Mutations in an antibody Fv directed at a TlpA family disulfide reductase

The target was a TlpA family protein disulfide reductase from Cytophagales, with the sequence: MTEKMKITAVGQLAPEIALPNPSGQIVKLSSLRGKYVLIDFWAKWCGPCRAENPNVVRAYNRFKSKGFEVFGVSLDRNKQEWMQAIQEDGLVWTQVSDLQYFNSQAARDYNIQAIPFSILLDKDGKIIAKNLRGAALERKLEEVLGK

The starting Fv, numbered sequentially along each of VH and VL, was: VH: DVQLQESGPSLVKPSQTLSLTCSVTGDSISKGAWSWIRKFPGNRLEYMGYVDYLGGAEYNPSLKSRISITRDTSKNQYYLDLNSVTTEDTATYYCANWDLEYWGQGTLVTVSA VL: DIVLTQSPATLSVTPGNSVSLSCRASQSVLRFLHWYQQKSHESPRLLIKAASLRASGIPSRFSGSGSGTDFTLSINSVETEDFGMYFCQQGFDDPRTFGGGTKLEIK

Computed backbone of the complex, before any changes:
């Protein structure tokens, strides 16, 4: 599906995400323009996602003062489980979910077939990298934001 | 109330494959990730690996060439296969969920000629 | 692999007194450090998650603190049912690893 694969191609503008946070307020991805943004598709039930969360926490703590933000999009179906995993893993950044598993509007708009899945955006919201994990995430952030 | 129960042989001969089953009740294994852990004589615990919601697995590098963790979602079971065992593989084997919050009761497997 | 060093190896205490158990990681694990209790003939029981979050059903006399490389499990006013093994476990980097344990025993 060539057109669907182009949705998240490097260089493309990331589709808007506008979903509720845990307090029920709608938060837009575009509200983070001006910063490098990691969109992080994850869920409590996703073991590999939970295994990667420590690396994302480390990157966030190191680079947040340099203009880095994380925009977490959860594919959970249960709000209490979602909030519990946020607390347990220390995911203190923007978190949104429509609680629809893979039927989530964001998952559909981004053609998400499996998680974890992540997208790094530049300050204009353009996609500059995908699926950075472990040390690769921090190395890329060093490249674009400096040590 | 998630419950896990290990089953399999208690005695395995050197060079054979150790095969264990974990039966899960109270939750579906098609969601989440599911672990195997072992405890050696002398109270040393070793995380062995897990199988995830897609059926993919990750293993402790110390076991990588000998270990396989698989699942059968229709039976709500997942499995450990450890090849080419030696007496050093004698341990109590536990299954547990990803968070290591729910553990089975453990099963002692002795590797002896 | 991240090595977790627990000290002391054995801790003798009279019931009613308070104790602290140490876990030191060979590199930072941030707050991804967990504590388990294991009594004779039982499976490990999760006590503390993410350095300081008590698991469900765990008495308030158990508390955890620390971040980075140095972590402490505290038991305020030890009770007779608390004797047994205590393990720390890191979930920061693969493979997940456990400490060697501290045996808490009656003095």
């Amino acid at each position: 599906m060539t057109e669907k694969m182009k949705i998240t191609a490097v260089g493309q503008l990331a589709p808007e995400i506008a979903l509720p946070n845990p307090s029920g307020q709608i938060v837009k991805l575009s509200s983070l323009r001006g910063k490098y943004v990691l969109i992080d598709f994850w869920a409590k039930w996703c073991g590999p996602c939970r295994a990667e969360n420590p690396n994302v926490v480390r990157a966030y703590n190191r680079f947040k003062s340099k203009g880095f933000e994380v925009f977490g999009v959860s594919l959970d179906r249960n709000k209490q489980e979602w909030m519990q995993a946020i607390q347990e893993d220390g995911l203190v950044w923007t978190q949104v979910s429509d609680l629809q598993y893979f039927n989530s509007q964001a998952a559909r708009d981004y053609n998400i077939q499996a998680i974890p899945f992540s997208i790094l955006l530049d300050k204009d919201g353009k996609i500059i990298a995908k699926n950075l994990r472990g040390a690769a995430l921090e190395r890329k952030l060093e490249e674009v934001l400096g040590k | 109330d998630v419950q896990l129960q290990e089953s399999g042989p208690s005695l395995v001969k050197p060079s054979q494959t150790l095969s264990l089953t974990c039966s899960v009740t109270g939750d579906s294994i098609s969601k989440g990730a599911w672990s195997w852990i072992r405890k050696f004589p002398g109270n040393r615990l070793e995380y062995m690996g897990y199988v995830d919601y897609l059926g993919g697995a990750e293993y402790n590098p110390s076991l990588k060439s000998r270990i396989s963790i698989t699942r059968d979602t229709s039976k709500n079971q997942y499995y450990l296969d450890l090849n080419s065992v030696t007496t050093e593989d004698t341990a109590t084997y536990y299954c547990a969920n990803w968070d290591l919050e729910y553990w089975g009761q453990g099963t002692l497997v002795t590797v002896s000629a | 692999d991240i090595v977790l060093t627990q000290s002391p190896a054995t801790l003798s205490v009279t019931p009613g007194n308070s104790v602290s158990l140490s876990c030191r990681a060979s590199q930072s694990v941030l707050r991804f450090l967990h504590w388990y209790q294991q009594k004779s003939h039982e499976s490990p029981r999760l006590l503390i998650k993410a350095a300081s979050l008590r698991a469900s059903g765990i008495p308030s006399r158990f508390s955890g603190s620390g971040s980075g490389t140095d972590f402490t499990l505290s038991i305020n006013s030890v009770e007779t049912e608390d004797f047994g093994m205590y393990f720390c476990q890191q979930g920061f980097d693969d493979p997940r690893t456990f400490g060697g344990g501290t045996k808490l025993e009656i003095k």

All structures and outcomes described here were predicted by computation, and none was measured in an experiment.

The first design had asparagine in place of VH Asp99 and tyrosine in place of VL Phe32. The aspartate, in CDR-H3, had formed a salt bridge with target Arg50 while lying near the like-charged Glu88, and the CDR-L1 phenylalanine had rested on target Pro54 and Asp89. Carrying both mutations, the binder was predicted to attach less firmly, and the starting Fv remained the working design. The variant could not be placed reliably on the target. Loss of the salt bridge or a poorly accommodated hydroxyl could have been responsible.

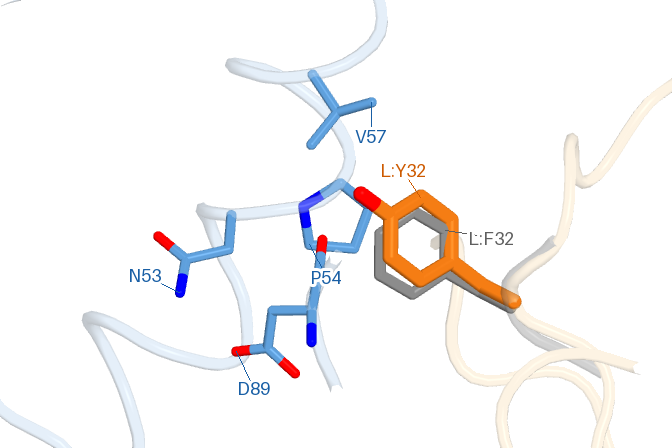
Tyrosine (orange) in place of VL Phe32 (gray), overlaid on the earlier pose, with target Asn53, Pro54, Val57 and Asp89 in blue. Throughout, dashed lines are the polar contacts of just the one model drawn; the description keeps to bonds found in a majority of the models.

The second design combined glycine in place of VH Asp52, a CDR-H2 residue lying against target Pro48, with leucine in place of VH Asp99, the partner of target Arg50. Modelled binding deteriorated, and the pair was discarded. No dependable complex emerged. Both designs that neutralized VH position 99 had lost ground, suggesting that its charge mattered, although here glycine also removed a contacting side chain and may have loosened its loop.

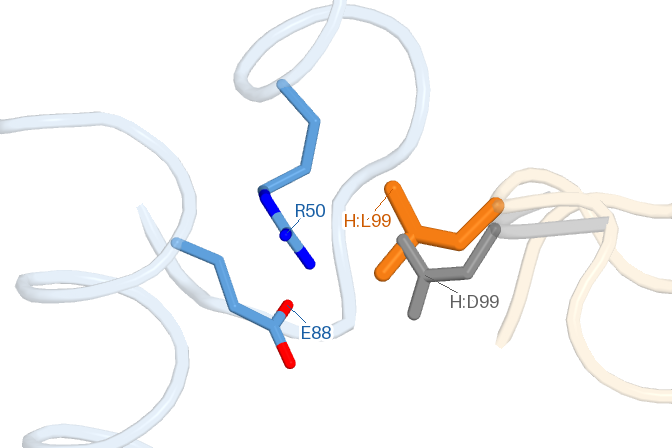
Leucine in place of VH Asp99, superimposed on the earlier pose beside target Arg50 and Glu88.

The third design placed arginine at VH Lys31, a CDR-H1 residue that had only grazed target Trp45. Predicted affinity went down, so lysine was retained. The variant's position on the target was uncertain, and so slight an original contact did not explain the cost of a mutation that preserved the charge.

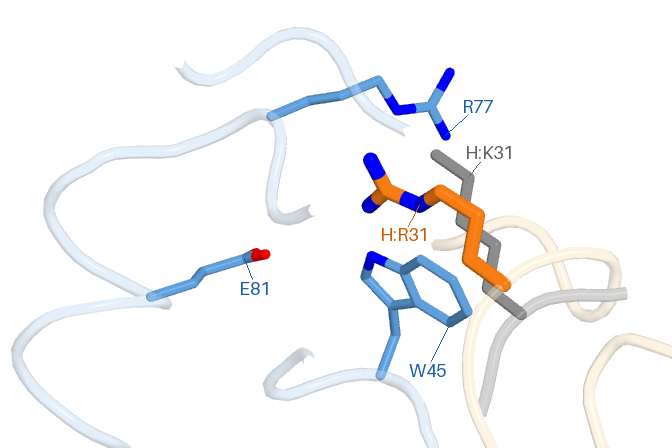
Arginine in place of VH Lys31, with target Trp45, Arg77 and Glu81.

In the fourth design, aspartate stood in place of VH Tyr53. This CDR-H2 tyrosine had lain against target Trp45 and Cys46 and made a hydrogen bond to the backbone of target Ile115. With aspartate, the binder was expected to hold the target less firmly, and the mutation was dropped. New contacts could not be assigned, but a short, charged side chain probably could neither cover these nonpolar loop residues nor reach the same backbone.

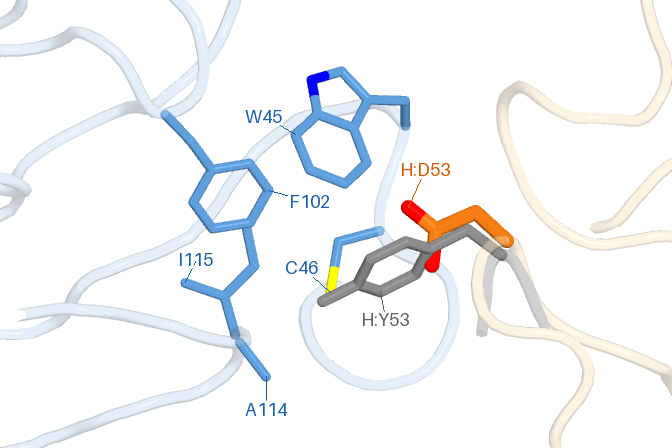
Aspartate in place of VH Tyr53, laid onto the earlier pose among target Trp45, Cys46, Phe102, Ala114 and Ile115.

The fifth design had alanine in place of VH Lys31, at the edge of target Trp45, and leucine in place of VL Phe92, whose ring in CDR-L3 had met target Pro54 and Arg58. Computed binding worsened, leaving the working design unchanged. No binding mode was well defined. Leucine may have covered the target helix less fully than the flat ring, but its effect could not be separated from that of the alanine.

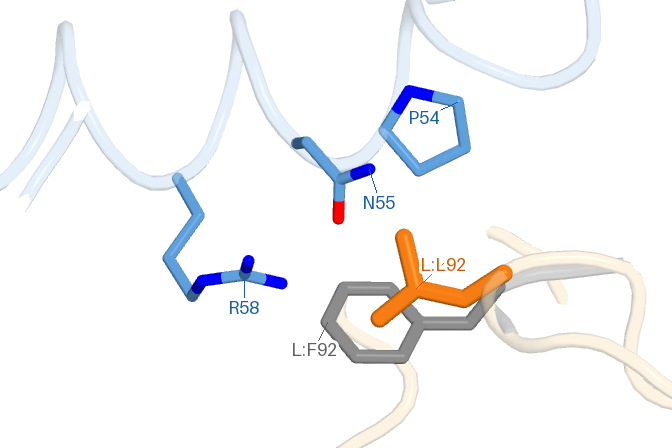
Leucine in place of VL Phe92, overlaid on the earlier pose with target Pro54, Asn55 and Arg58.

The sixth design introduced glutamate in place of VL Asp94, a CDR-L3 residue with no persistent target contact. Predicted affinity went up, and this variant became the working design. The glutamate just brushed target Ala51. Its extra methylene presumably supplied the reach while preserving the charge, though such a marginal contact explained the gain only weakly.

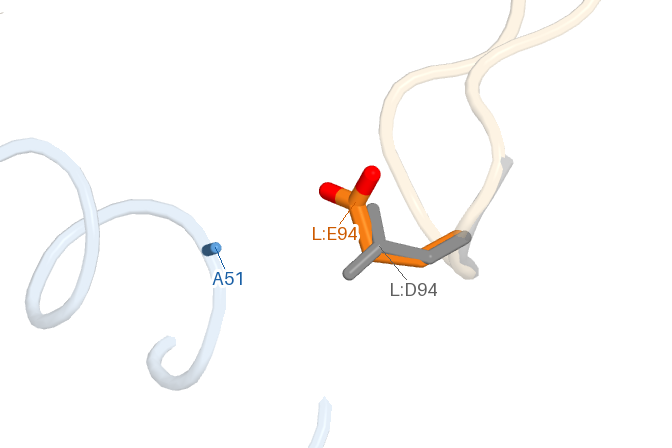
Glutamate in place of VL Asp94, with target Ala51.

The seventh design returned to arginine in place of VH Lys31, which still skimmed target Trp45, now with VL Glu94 present. Carrying arginine, the binder was predicted to attach far less firmly than the working design, and lysine again stayed. There was no trustworthy placement from which to draw a reason. In two backgrounds, however, a seemingly conservative exchange at the rim of the interface had been unfavorable.

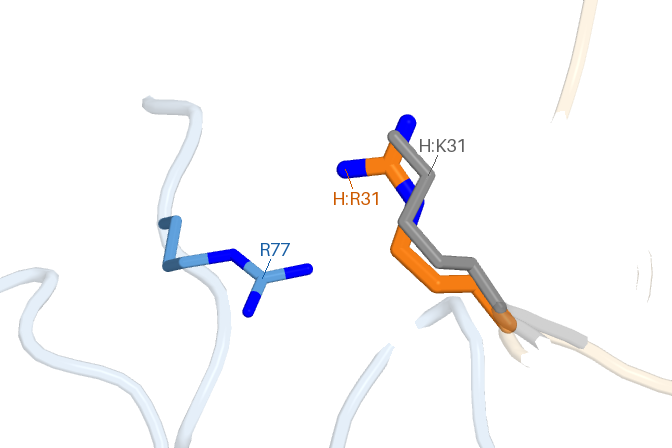
Arginine in place of VH Lys31, with target Arg77.

The eighth design had leucine in place of VH Tyr50, a CDR-H2 residue that had pressed against target Pro48. Modelled binding deteriorated sharply, and the tyrosine was kept. The geometry of the variant complex remained unresolved. Aromatic faces associate favorably with proline rings, and the smaller, branched leucine probably could not reproduce that fit despite being hydrophobic.

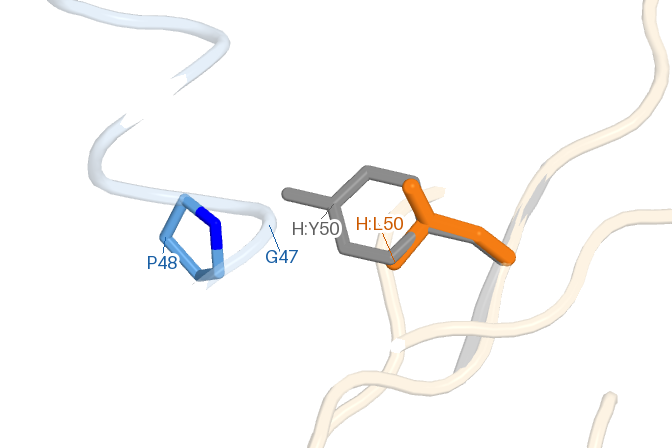
Leucine in place of VH Tyr50, superimposed on the earlier pose near target Gly47 and Pro48.

The ninth design carried proline in place of VH Asp52, the other residue resting on target Pro48. Predicted affinity fell steeply, and the mutation was rejected. Its contacts could not be established. Proline may have distorted CDR-H2, which also presented VH Tyr50 and Tyr53. Since the earlier design with glycine here had also fared worse, loss of the aspartate itself was another possible cause.

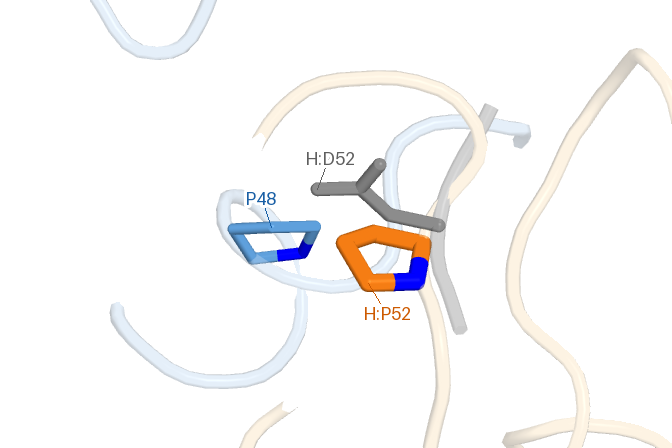
Proline in place of VH Asp52, with target Pro48.

The tenth design put phenylalanine in place of VL Leu30, which had made a hydrophobic contact from CDR-L1 to target Val57. With this mutation, the binder was expected to attach much less firmly, so leucine remained. No convincing arrangement on the target was found. The larger, more rigid ring may have been too bulky for a space that suited leucine.

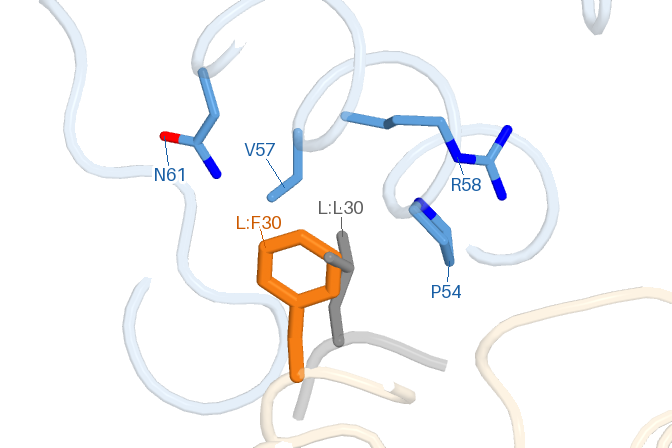
Phenylalanine in place of VL Leu30, with target Pro54, Val57, Arg58 and Asn61.

The eleventh design paired isoleucine in place of VH Lys31 with glutamate in place of VH Trp98. The lysine had lightly touched target Trp45, whereas the CDR-H3 tryptophan had stretched across target Gly47, Arg50 and Ala51. Computed binding worsened greatly, and neither mutation was kept. The variant lacked a reliable orientation. Although glutamate could in principle pair with target Arg50, it would offer little of the indole's broad surface. That loss was a plausible cause, but the isoleucine may also have contributed.

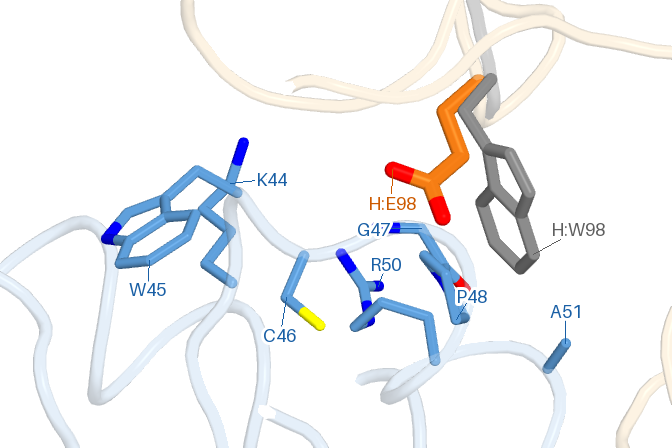
Glutamate in place of VH Trp98, laid onto the earlier pose with target Lys44 through Pro48, Arg50 and Ala51.

The twelfth design had aspartate in place of VH Tyr50 and serine in place of VL Phe92. In the working design, these rings had rested on target Pro48 and Pro54, respectively. Predicted affinity went down markedly, and the pair was set aside. The new interface could not be defined. Small polar side chains had replaced two aromatic partners of proline, so lost packing was the likely reason, consistent with the earlier leucine variants at both positions.

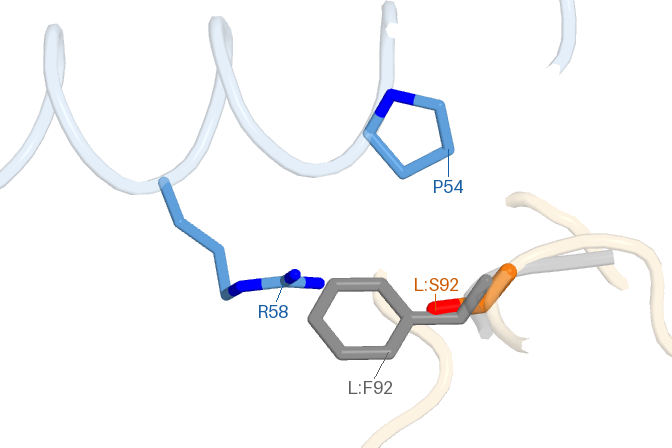
Serine in place of VL Phe92, with target Pro54 and Arg58.

The thirteenth design altered CDR-H1, with aspartate in place of VH Gly32 and serine in place of VH Ala33. Both original residues had made glancing contact with target Trp45, and the alanine also with target Gly47. Carrying the pair, the binder was predicted to attach far more firmly, and it became the working design. VH Ser33 formed a hydrogen bond to the backbone of target Gly47, while VH Asp32 only brushed target Lys44 and Trp45. Elsewhere, VH Glu101 now lay near the like-charged target Glu88. The hydrogen bond may have anchored CDR-H1 at the start of the target helix, although neither mutation was examined alone.

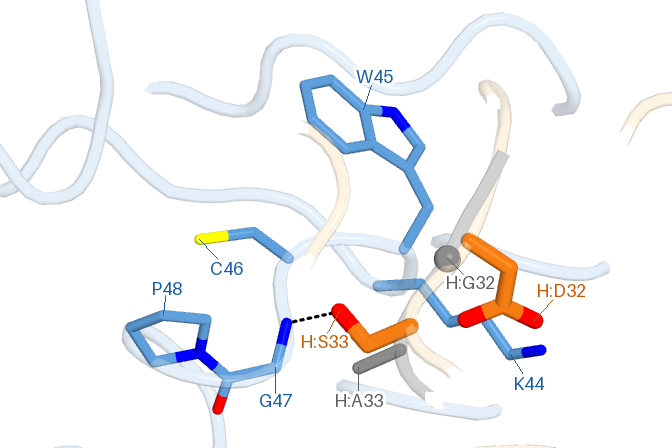
Serine in place of VH Ala33 and aspartate in place of VH Gly32, with target Lys44, Trp45, Cys46, Gly47 and Pro48.

The fourteenth design had phenylalanine in place of VH Asp32, on the fringe of target Lys44 and Trp45, and aspartate in place of VH Glu101, the CDR-H3 residue near target Glu88. Modelled binding improved, and both mutations were adopted. VH Phe32 lay against target Trp45, VH Asp101 had no lasting target contact, and a contact that VH Lys31 had made with target Arg77 disappeared. Aromatic packing, reduced repulsion from the shorter acid, or both could have accounted for the gain. The result also suggested that a negative charge at VH position 32 was dispensable.

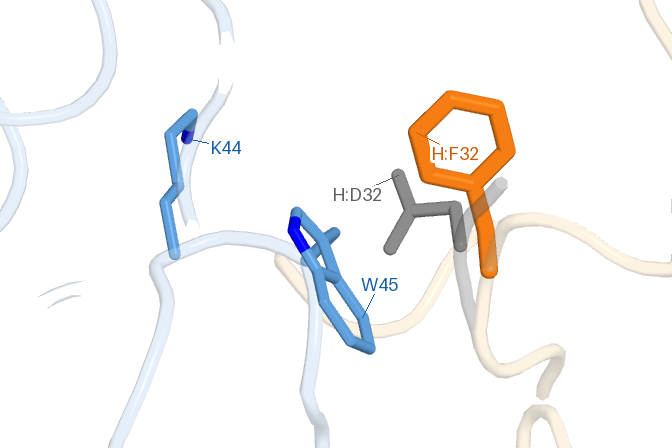
Phenylalanine in place of VH Asp32, with target Lys44 and Trp45.

This design was the best overall and was predicted to bind far better than the starting Fv, through a confidently modelled interface. It carried VH Phe32, Ser33 and Asp101 together with VL Glu94, and its sequence was: VH: DVQLQESGPSLVKPSQTLSLTCSVTGDSISKFSWSWIRKFPGNRLEYMGYVDYLGGAEYNPSLKSRISITRDTSKNQYYLDLNSVTTEDTATYYCANWDLDYWGQGTLVTVSA VL: DIVLTQSPATLSVTPGNSVSLSCRASQSVLRFLHWYQQKSHESPRLLIKAASLRASGIPSRFSGSGSGTDFTLSINSVETEDFGMYFCQQGFDEPRTFGGGTKLEIK

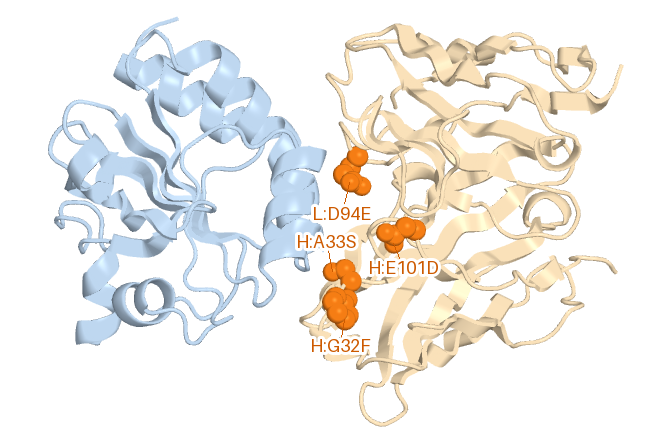
The final complex, with the target in pale blue, the binder in pale orange and the side chains that differ from the start as orange spheres.

Taken together, the predictions favored aromatic side chains along the target segment from Trp45 to Pro54. VH Phe32 and Tyr53 covered target Trp45, VH Tyr50 met target Pro48, VH Trp98 spanned target Gly47, Arg50 and Ala51, and VL Phe32 and Phe92 shared target Pro54. The favored interface also held hydrogen bonds to the target backbone from VH Ser33 and Tyr53, and salt bridges from VH Asp99 to target Lys44 and Arg50 and from VL Lys49 to target Glu88. VL Ala50 and Leu53 added packing around that glutamate.

Around this core, the predictions preferred lysine at VH 31, aspartate at VH 52, leucine at VL 30 and glutamate at VL 94. They argued against smaller or charged replacements for the contacting rings, proline at VH 52 and an aromatic ring at VL 30. With less certainty, because the evidence came from paired mutations, they also favored keeping the charge at VH 99 and using the shorter acid at VH 101.